A phenylalanine on a loop, offering its aromatic ring beside a strand that carries an arginine, is the landmark of this site. It belongs to our target, a bacterial DUF4926 domain-containing protein, and the binder is a nanobody. Nothing here comes from experiment: the structures and the effects on binding are all computational predictions.

Target sequence: MHALVALLGDVHARHFETGRSLRLRRGQIGTVVMTYDGTVVEVEFAGKDGRAYAILPVPASKLMILRDTPDYAVA

Starting nanobody: AVQLQASGGGFVQPGGSLRLSCAASGFTFIHGFIGWFRQAPGKEREFVSAILWAGGRTYYADSVKGRFTISRDNSKNTVYLQMNSLRAEDTATYYCAAGLILPGEESQQFYWGQGTQVTVSS

Structure prediction before any mutation:
Amino acid sequence: MHALVALLGDVHARHFETGRSLRLRRGQIGTVVMTYDGTVVEVEFAGKDGRAYAILPVPASKLMILRDTPDYAVA
Amino acid sequence: AVQLQASGGGFVQPGGSLRLSCAASGFTFIHGFIGWFRQAPGKEREFVSAILWAGGRTYYADSVKGRFTISRDNSKNTVYLQMNSLRAEDTATYYCAAGLILPGEESQQFYWGQGTQVTVSS
């Protein structure tokens, strides 16, 4: 249920546990954790250890939904 | 202006419980999170727990999992930290903070409240 997304551009964030400034770059992968009306999406960025290092709202226009299965047309 | 008012600290014996409150004002909660951080004398401030305002997803430091529970009351713009099974090492000043991008702002910022003292001692 949690979609994977990639950033289409750089986003300035704060480290979730420390508040230290972070630069999230184009191509950074996160997980959607909440949506509203589809214009802004709350995205969680977690490290390899599974700990979130950034959680923030991102405009949907700055995200690409990652897909790993095809859509099939029905004949 | 964003304001966060922490309260509920006090003196308690080991094994006891306290409930901290963080009342927020100066903005309408739509996005973001409110969390609790603590700092003991001579130590760096450390993350304790956080809750996303929308959807209510929660996060806990390993040292408090199973003993602390974070919750929110949207009608009161207030976040609570229920602290059970308190230990001497939980003694610290507890701060609440919000991670927000305010309307018109480009980037996320942290907004900090004043601390409330929790002392766990015999």

Numbering runs sequentially along each chain, without an antibody scheme. The landmark is target Phe16, and the arginine is Arg14. At the start, binder Phe33, Phe47, Ala50, Tyr59 and Phe110 gather around that ring. CDR1 also meets target Tyr36, CDR2 reaches Val33 and Glu44, and CDR3 lies along Arg14 and Pro57.

What happens if the starting design receives G99L+Q109E, both in CDR3?

Result: The mutant ranks better and becomes the current lead. Binder Gly99 has no steady partner, whereas leucine reaches target Phe16. At binder position 109, a hydrogen bond to target Arg14 becomes a salt bridge. Covering a ring and pairing a charge are both plausible gains, but the replacements arrive together, so we cannot divide the credit.

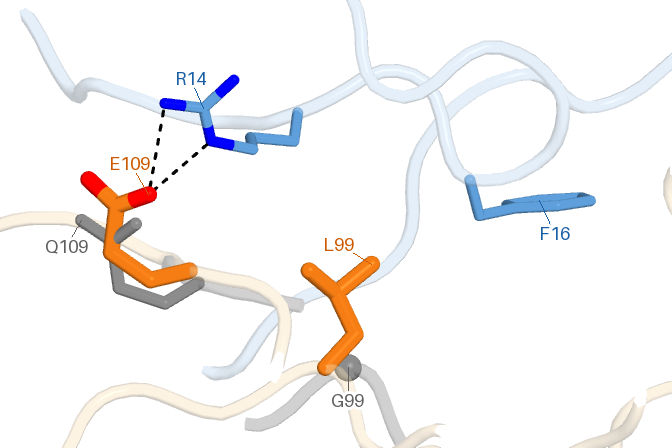
G99L+Q109E beside target Arg14 and Phe16, with old side chains in gray, new ones in orange and target residues in blue. Only one of the repeated predictions is pictured each time, with dashes for its possible hydrogen bonds; the description keeps to bonds found in a majority of the models.

How do the same positions respond to L99Y+E109T?

Result: This pair ranks far worse than the current lead. It replaces the leucine on target Phe16 with a larger, more polar side chain and removes the charge facing target Arg14. The complex cannot be modelled with confidence, so there are no new contacts to interpret.

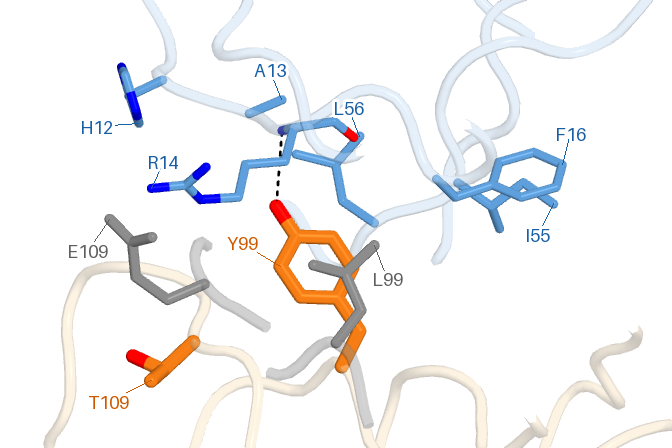
L99Y+E109T, shown with target Arg14, Phe16 and Ile55.

What does I101P do in CDR3?

Result: It underperforms in silico. Proline touches target Pro57 just as isoleucine does, and binder Glu106 even gains contacts with target Val11, His12 and Lys62. The contacts do not explain the decline, though proline may constrain the loop unfavorably.

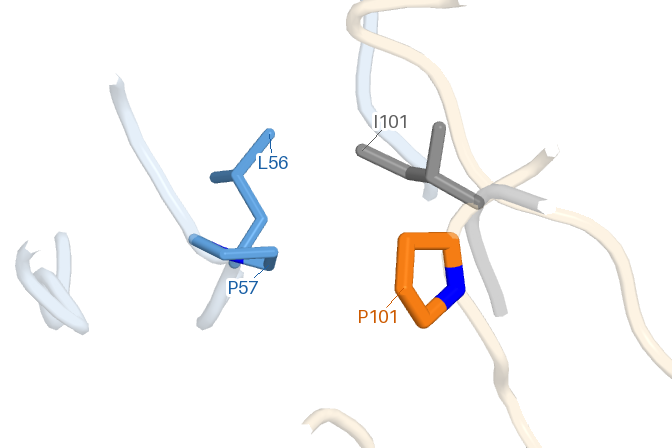
I101P near target Leu56 and Pro57.

Further along CDR3, what do you expect from Q108L?

Result: The ranking is far worse, and no reliable bound arrangement emerges. In the current lead, binder Gln108 hydrogen-bonds to the backbone of target Arg14 and Ile55. A leucine side chain cannot make such bonds, so the replacement probably removes an anchor between separate stretches of the target.

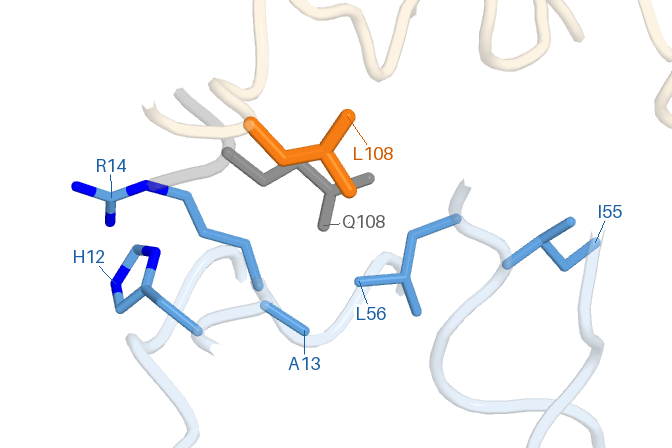
Q108L, shown with target His12, Arg14 and Ile55.

Turning to CDR2, how does A54I fare?

Result: It ranks worse. Binder Ala54 rests against target Tyr36, and isoleucine keeps that contact while adding target Met34. The extra hydrophobic contact brings no advantage, and the reason is unclear. Perhaps a branched side chain suits this part of the loop poorly.

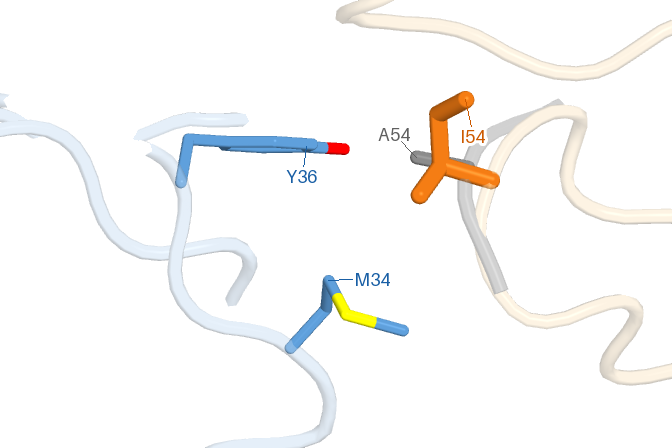
A54I beside target Met34 and Tyr36.

What if CDR2 and CDR3 change together, with R57E+I101F?

Result: The mutant underperforms by a wide margin in silico. Binder Arg57 lies against target Val33 and forms a salt bridge with Glu44, while glutamate loses both and sets one negative charge near another. Binder Tyr59 also stops packing against that target glutamate. Binder Phe101 keeps target Pro57 and adds Leu56. Repulsion is the natural suspect, although neither replacement is tested alone.

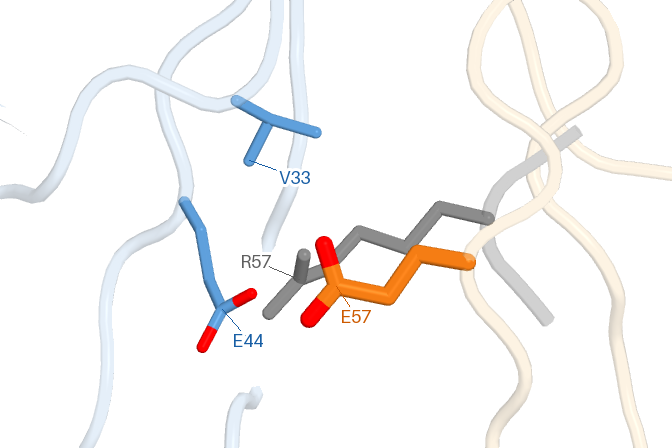
R57E beside target Val33 and Glu44.

Where does the CDR2 pair L52I+G55R land?

Result: It ranks worse than the current lead. Binder Gly55 only grazes target Met34, whereas arginine packs against Val33 and Met34 and hydrogen-bonds to the Val33 backbone. However, binder residue 52 loses target Glu42 while keeping Ile55, and binder Tyr59 loses its own contact with that isoleucine. The disturbed packing may outweigh the additions.

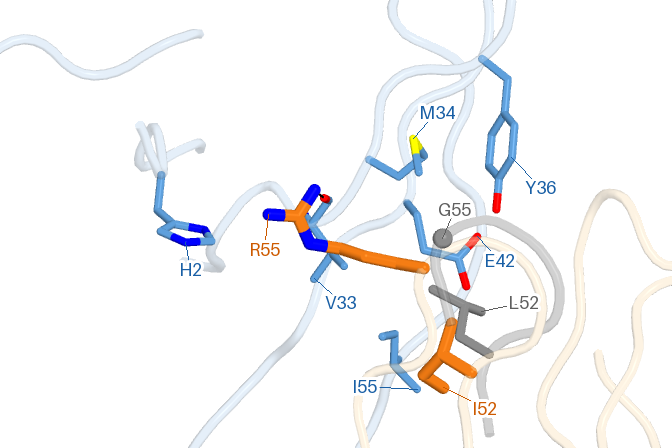
L52I+G55R among target Val33, Met34, Glu42 and Ile55.

Back in CDR3, what follows from L99A?

Result: Alanine ranks far worse. It has no lasting contact with the target, where leucine reaches Phe16. Binder Ala50 picks up that ring, but binder Phe33 loses target Ile55, binder Leu52 loses target Glu42, and the salt bridge from binder Asp62 to target Arg51 disappears. This single replacement suggests that Leu99 matters in its own right.

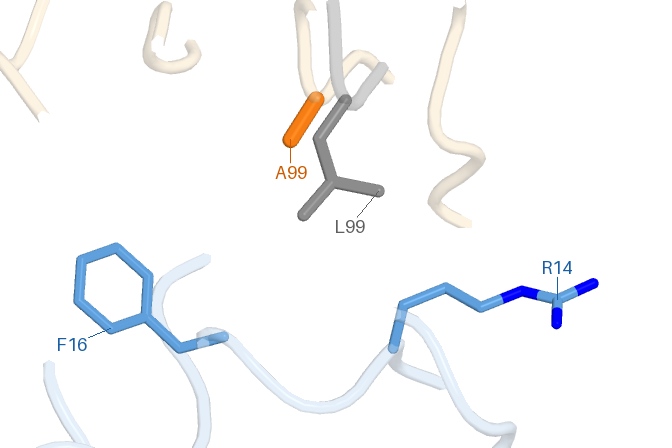
L99A near target Arg14 and Phe16.

What difference does a hydroxyl make in CDR3, with F110Y?

Result: The mutant underperforms heavily in silico. Binder Phe110 nestles against target Arg14, Phe16 and Gly19. Tyrosine adds a hydrogen bond to the Phe16 backbone but gives up Arg14, and binder Leu52 and Tyr59 lose some packing too. The new bond apparently cannot pay for the altered fit.

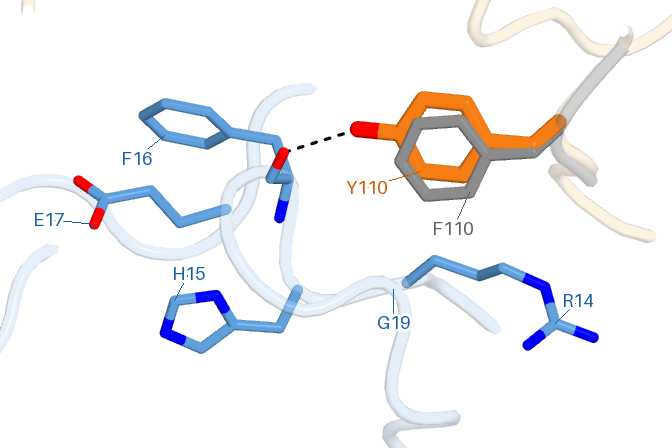
F110Y beside target Arg14, Phe16 and Gly19.

How does L99M, a replacement of similar size, compare?

Result: It ranks far worse. Binder Met99 settles against target Arg14 instead of Phe16, while binder Phe110 loses that arginine and binder Leu52 loses target Ile55. Both side chains are hydrophobic, so leucine's branched shape seems to count.

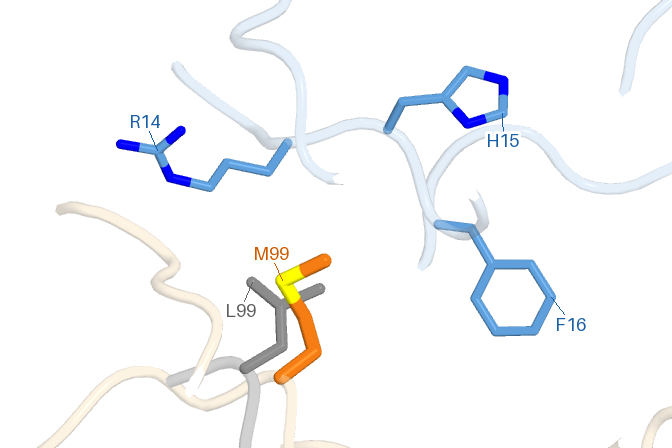
L99M near target Arg14, His15 and Phe16.

What about I30V+Y59E, spanning CDR1 and CDR2?

Result: Together they rank far worse. Binder residue 30 still touches target Tyr36, though its backbone hydrogen bond is gone. Binder Tyr59 spans target Phe16, Glu44, Ala52 and Ile55 and hydrogen-bonds to Glu44, but glutamate retains only Phe16. Losing that broad contact probably hurts, although the valine may contribute.

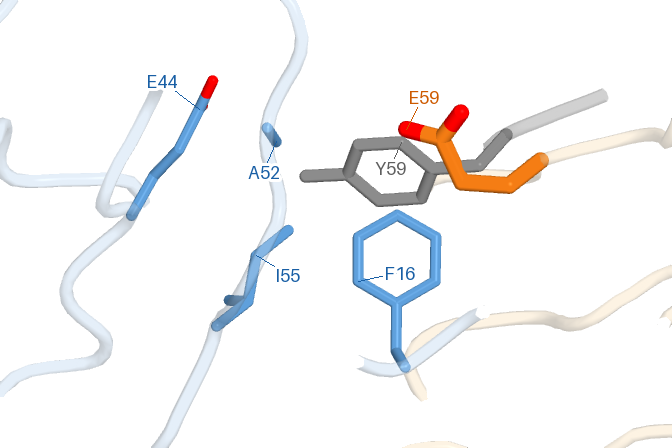
Y59E with target Phe16, Glu44, Ala52 and Ile55.

How does a larger ring in CDR3 behave, with F110W?

Result: Tryptophan ranks worse than phenylalanine. It keeps target Phe16 but loses Arg14 and Gly19, and binder Leu52 and Tyr59 again shed contacts. A bigger ring need not touch more, and this space appears better matched to phenylalanine.

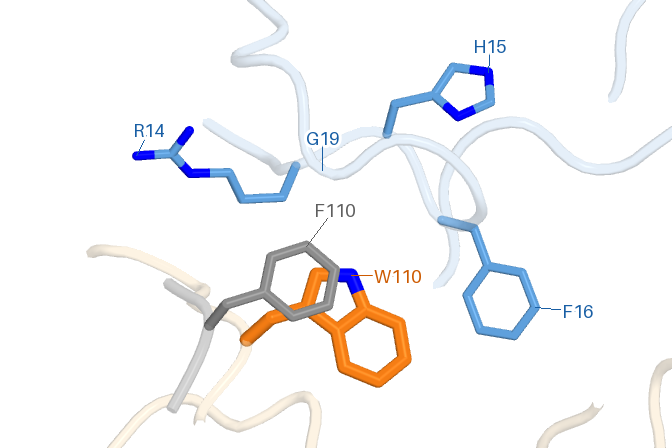
F110W beside target Arg14, Phe16 and Gly19.

What would you predict for Q108M?

Result: It underperforms severely in silico, and the nanobody cannot be placed with confidence. Methionine is about as long as glutamine but lacks the amide that bonds to the backbone of target Arg14 and Ile55. Taken with Q108L, this points to hydrogen bonding as the job of this CDR3 position.

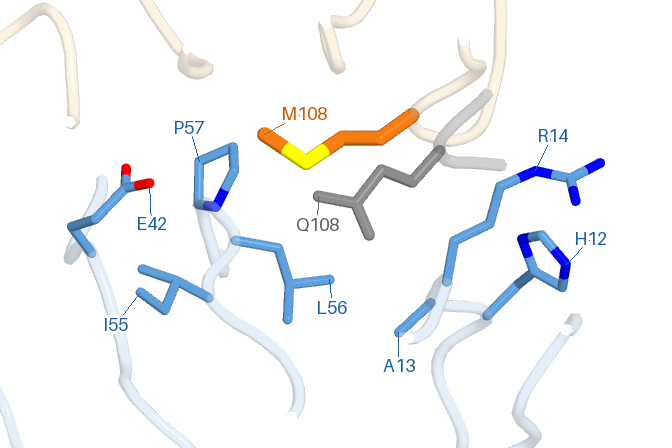
Q108M, shown with target Arg14, Ile55 and their neighbours.

And if CDR2 receives Y59N alone?

Result: The mutant ranks far worse. Asparagine still meets target Phe16, but it loses Ala52, Ile55 and both the packing and the hydrogen bond with Glu44. Binder Arg57 also leaves target Val33, and binder Asp62 loses its salt bridge. With the position isolated, we can infer that tyrosine's reach and broad ring matter.

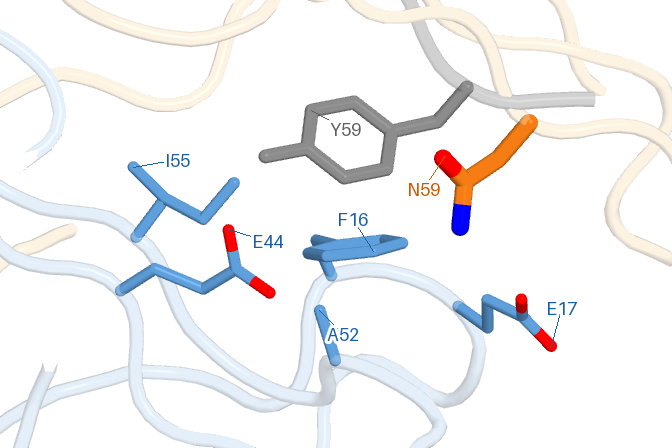
Y59N with target Phe16, Glu44, Ala52 and Ile55.

What comes of R57K+S107P, in CDR2 and CDR3?

Result: This combination ranks far worse and yields no trustworthy model of the complex. Lysine keeps the positive charge but may not reproduce arginine's fit against target Val33 and Glu44. Binder Ser107 hardly meets target His12, yet proline there could distort the backbone next to binder Gln108. Either replacement, or both, could be responsible.

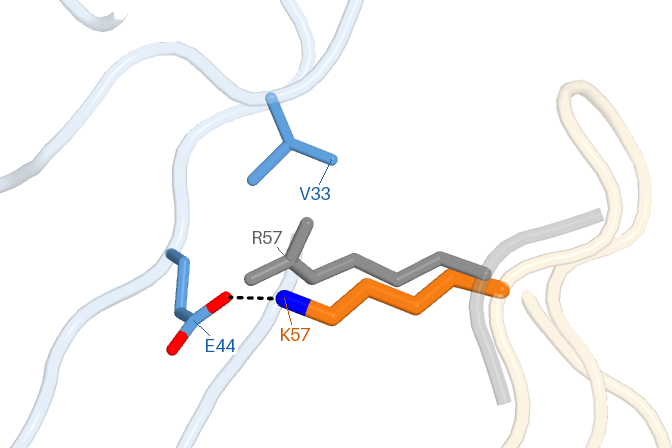
R57K, shown with target Val33 and Glu44.

How does F33Y+L52I play out across CDR1 and CDR2?

Result: In silico, it greatly underperforms the current lead. Binder Tyr33 stays on target Phe16 and hydrogen-bonds to its backbone, but loses Ile55. Binder Ile52 again lacks leucine's contact with target Glu42. Lost packing may be the cost, but L52I never appears alone, so its share is uncertain.

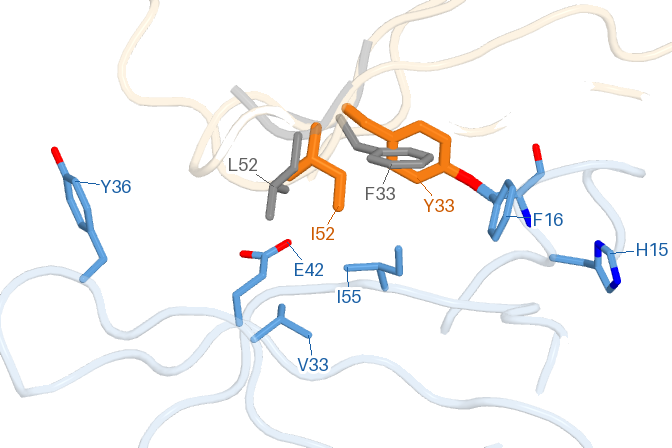
F33Y+L52I among target Phe16, Glu42 and Ile55.

What does L99W bring to CDR3?

Result: It ranks far worse. Tryptophan touches target Phe16 and bonds to its backbone, but binder Phe110 loses that ring, and binder Leu52 and Tyr59 lose target Ile55 and Ala52 respectively. The bulky indole probably crowds its neighbours.

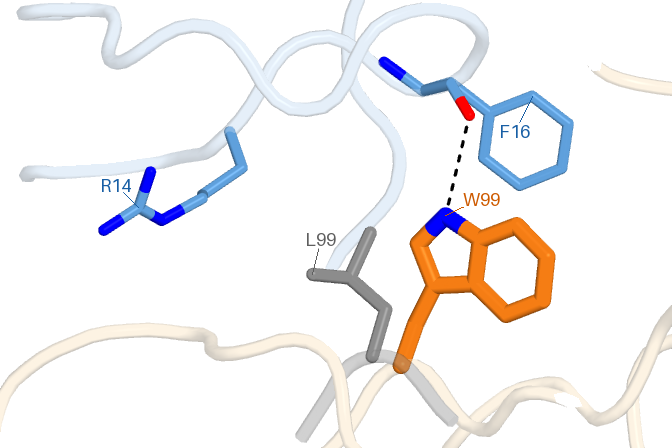
L99W beside target Arg14 and Phe16.

Over in CDR1, what is the effect of H31M?

Result: The mutant outperforms the current lead in silico and takes its place. Binder His31 touches target Tyr36, Val40 and Pro57, while methionine keeps only Tyr36, and binder Ala54 gains target Met34. A flexible nonpolar chain may suit this largely hydrophobic patch, but the contacts alone do not explain the gain.

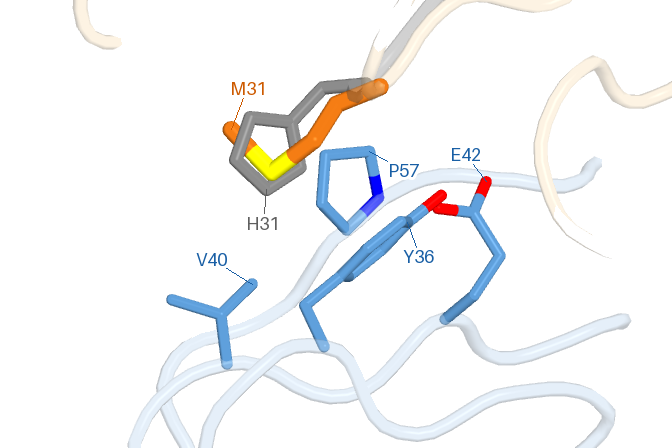
H31M near target Tyr36, Val40, Glu42 and Pro57.

With Met31 in place, how does F33L fare in the same loop?

Result: It ranks better and is carried forward. Leucine touches target Phe16 and Ile55 just as phenylalanine does, and binder Met31 now reaches target Pro57. A smaller hydrophobic side chain may preserve the useful packing while letting CDR1 settle closer.

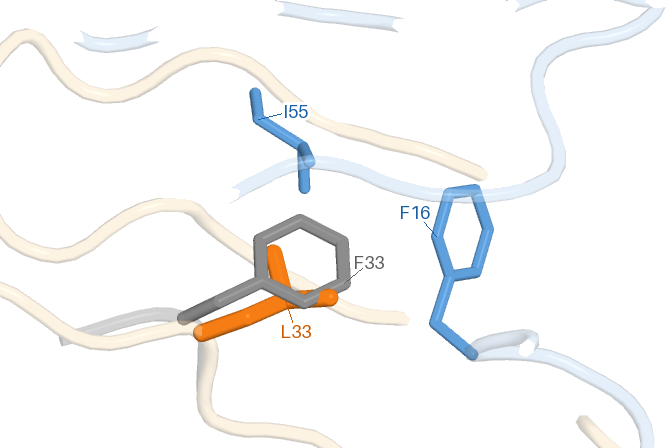
F33L beside target Phe16 and Ile55.

That mutant is the best design overall. It carries H31M+F33L+G99L+Q109E, ranks far better than the start, and has a confidently predicted interface.

Final nanobody: AVQLQASGGGFVQPGGSLRLSCAASGFTFIMGLIGWFRQAPGKEREFVSAILWAGGRTYYADSVKGRFTISRDNSKNTVYLQMNSLRAEDTATYYCAALLILPGEESQEFYWGQGTQVTVSS

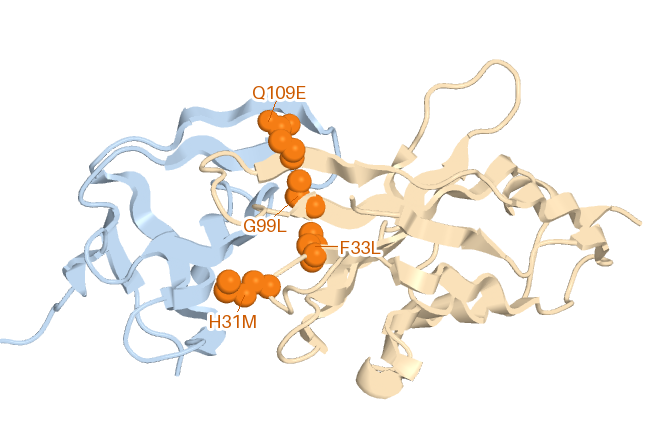
The whole final complex, with the target in pale blue, the binder in pale orange and side chains that differ from the start as orange spheres.

So what does this target want from a binder? The predictions favor a closely fitted hydrophobic surround for target Phe16, built from binder Leu33, Phe47, Tyr59, Leu99 and Phe110. Shape appears decisive: leucine outranks smaller, unbranched and bulkier alternatives at binder position 99, leucine beats phenylalanine at 33, and phenylalanine is the preferred ring at 110. Nearby, they favor methionine at binder position 31, against target Tyr36 and Pro57, and retain a small Ala54 and a nonpolar Ile101 in the binder.

Around that core, the favored design matches polar groups precisely. Binder Gln108 offers an amide to the backbone of target Arg14 and Ile55, binder Tyr59 and Arg57 offer a hydroxyl and a positive charge to target Glu44, and binder Glu109 pairs with target Arg14. The predictions argue against a nonpolar side chain at binder position 108, a short polar one at 59 and, less certainly, an acid facing target Glu44. They also discourage trading existing packing for a new hydrogen bond, since every mutant whose new side chain bonds to the backbone of target Phe16 ranks far worse.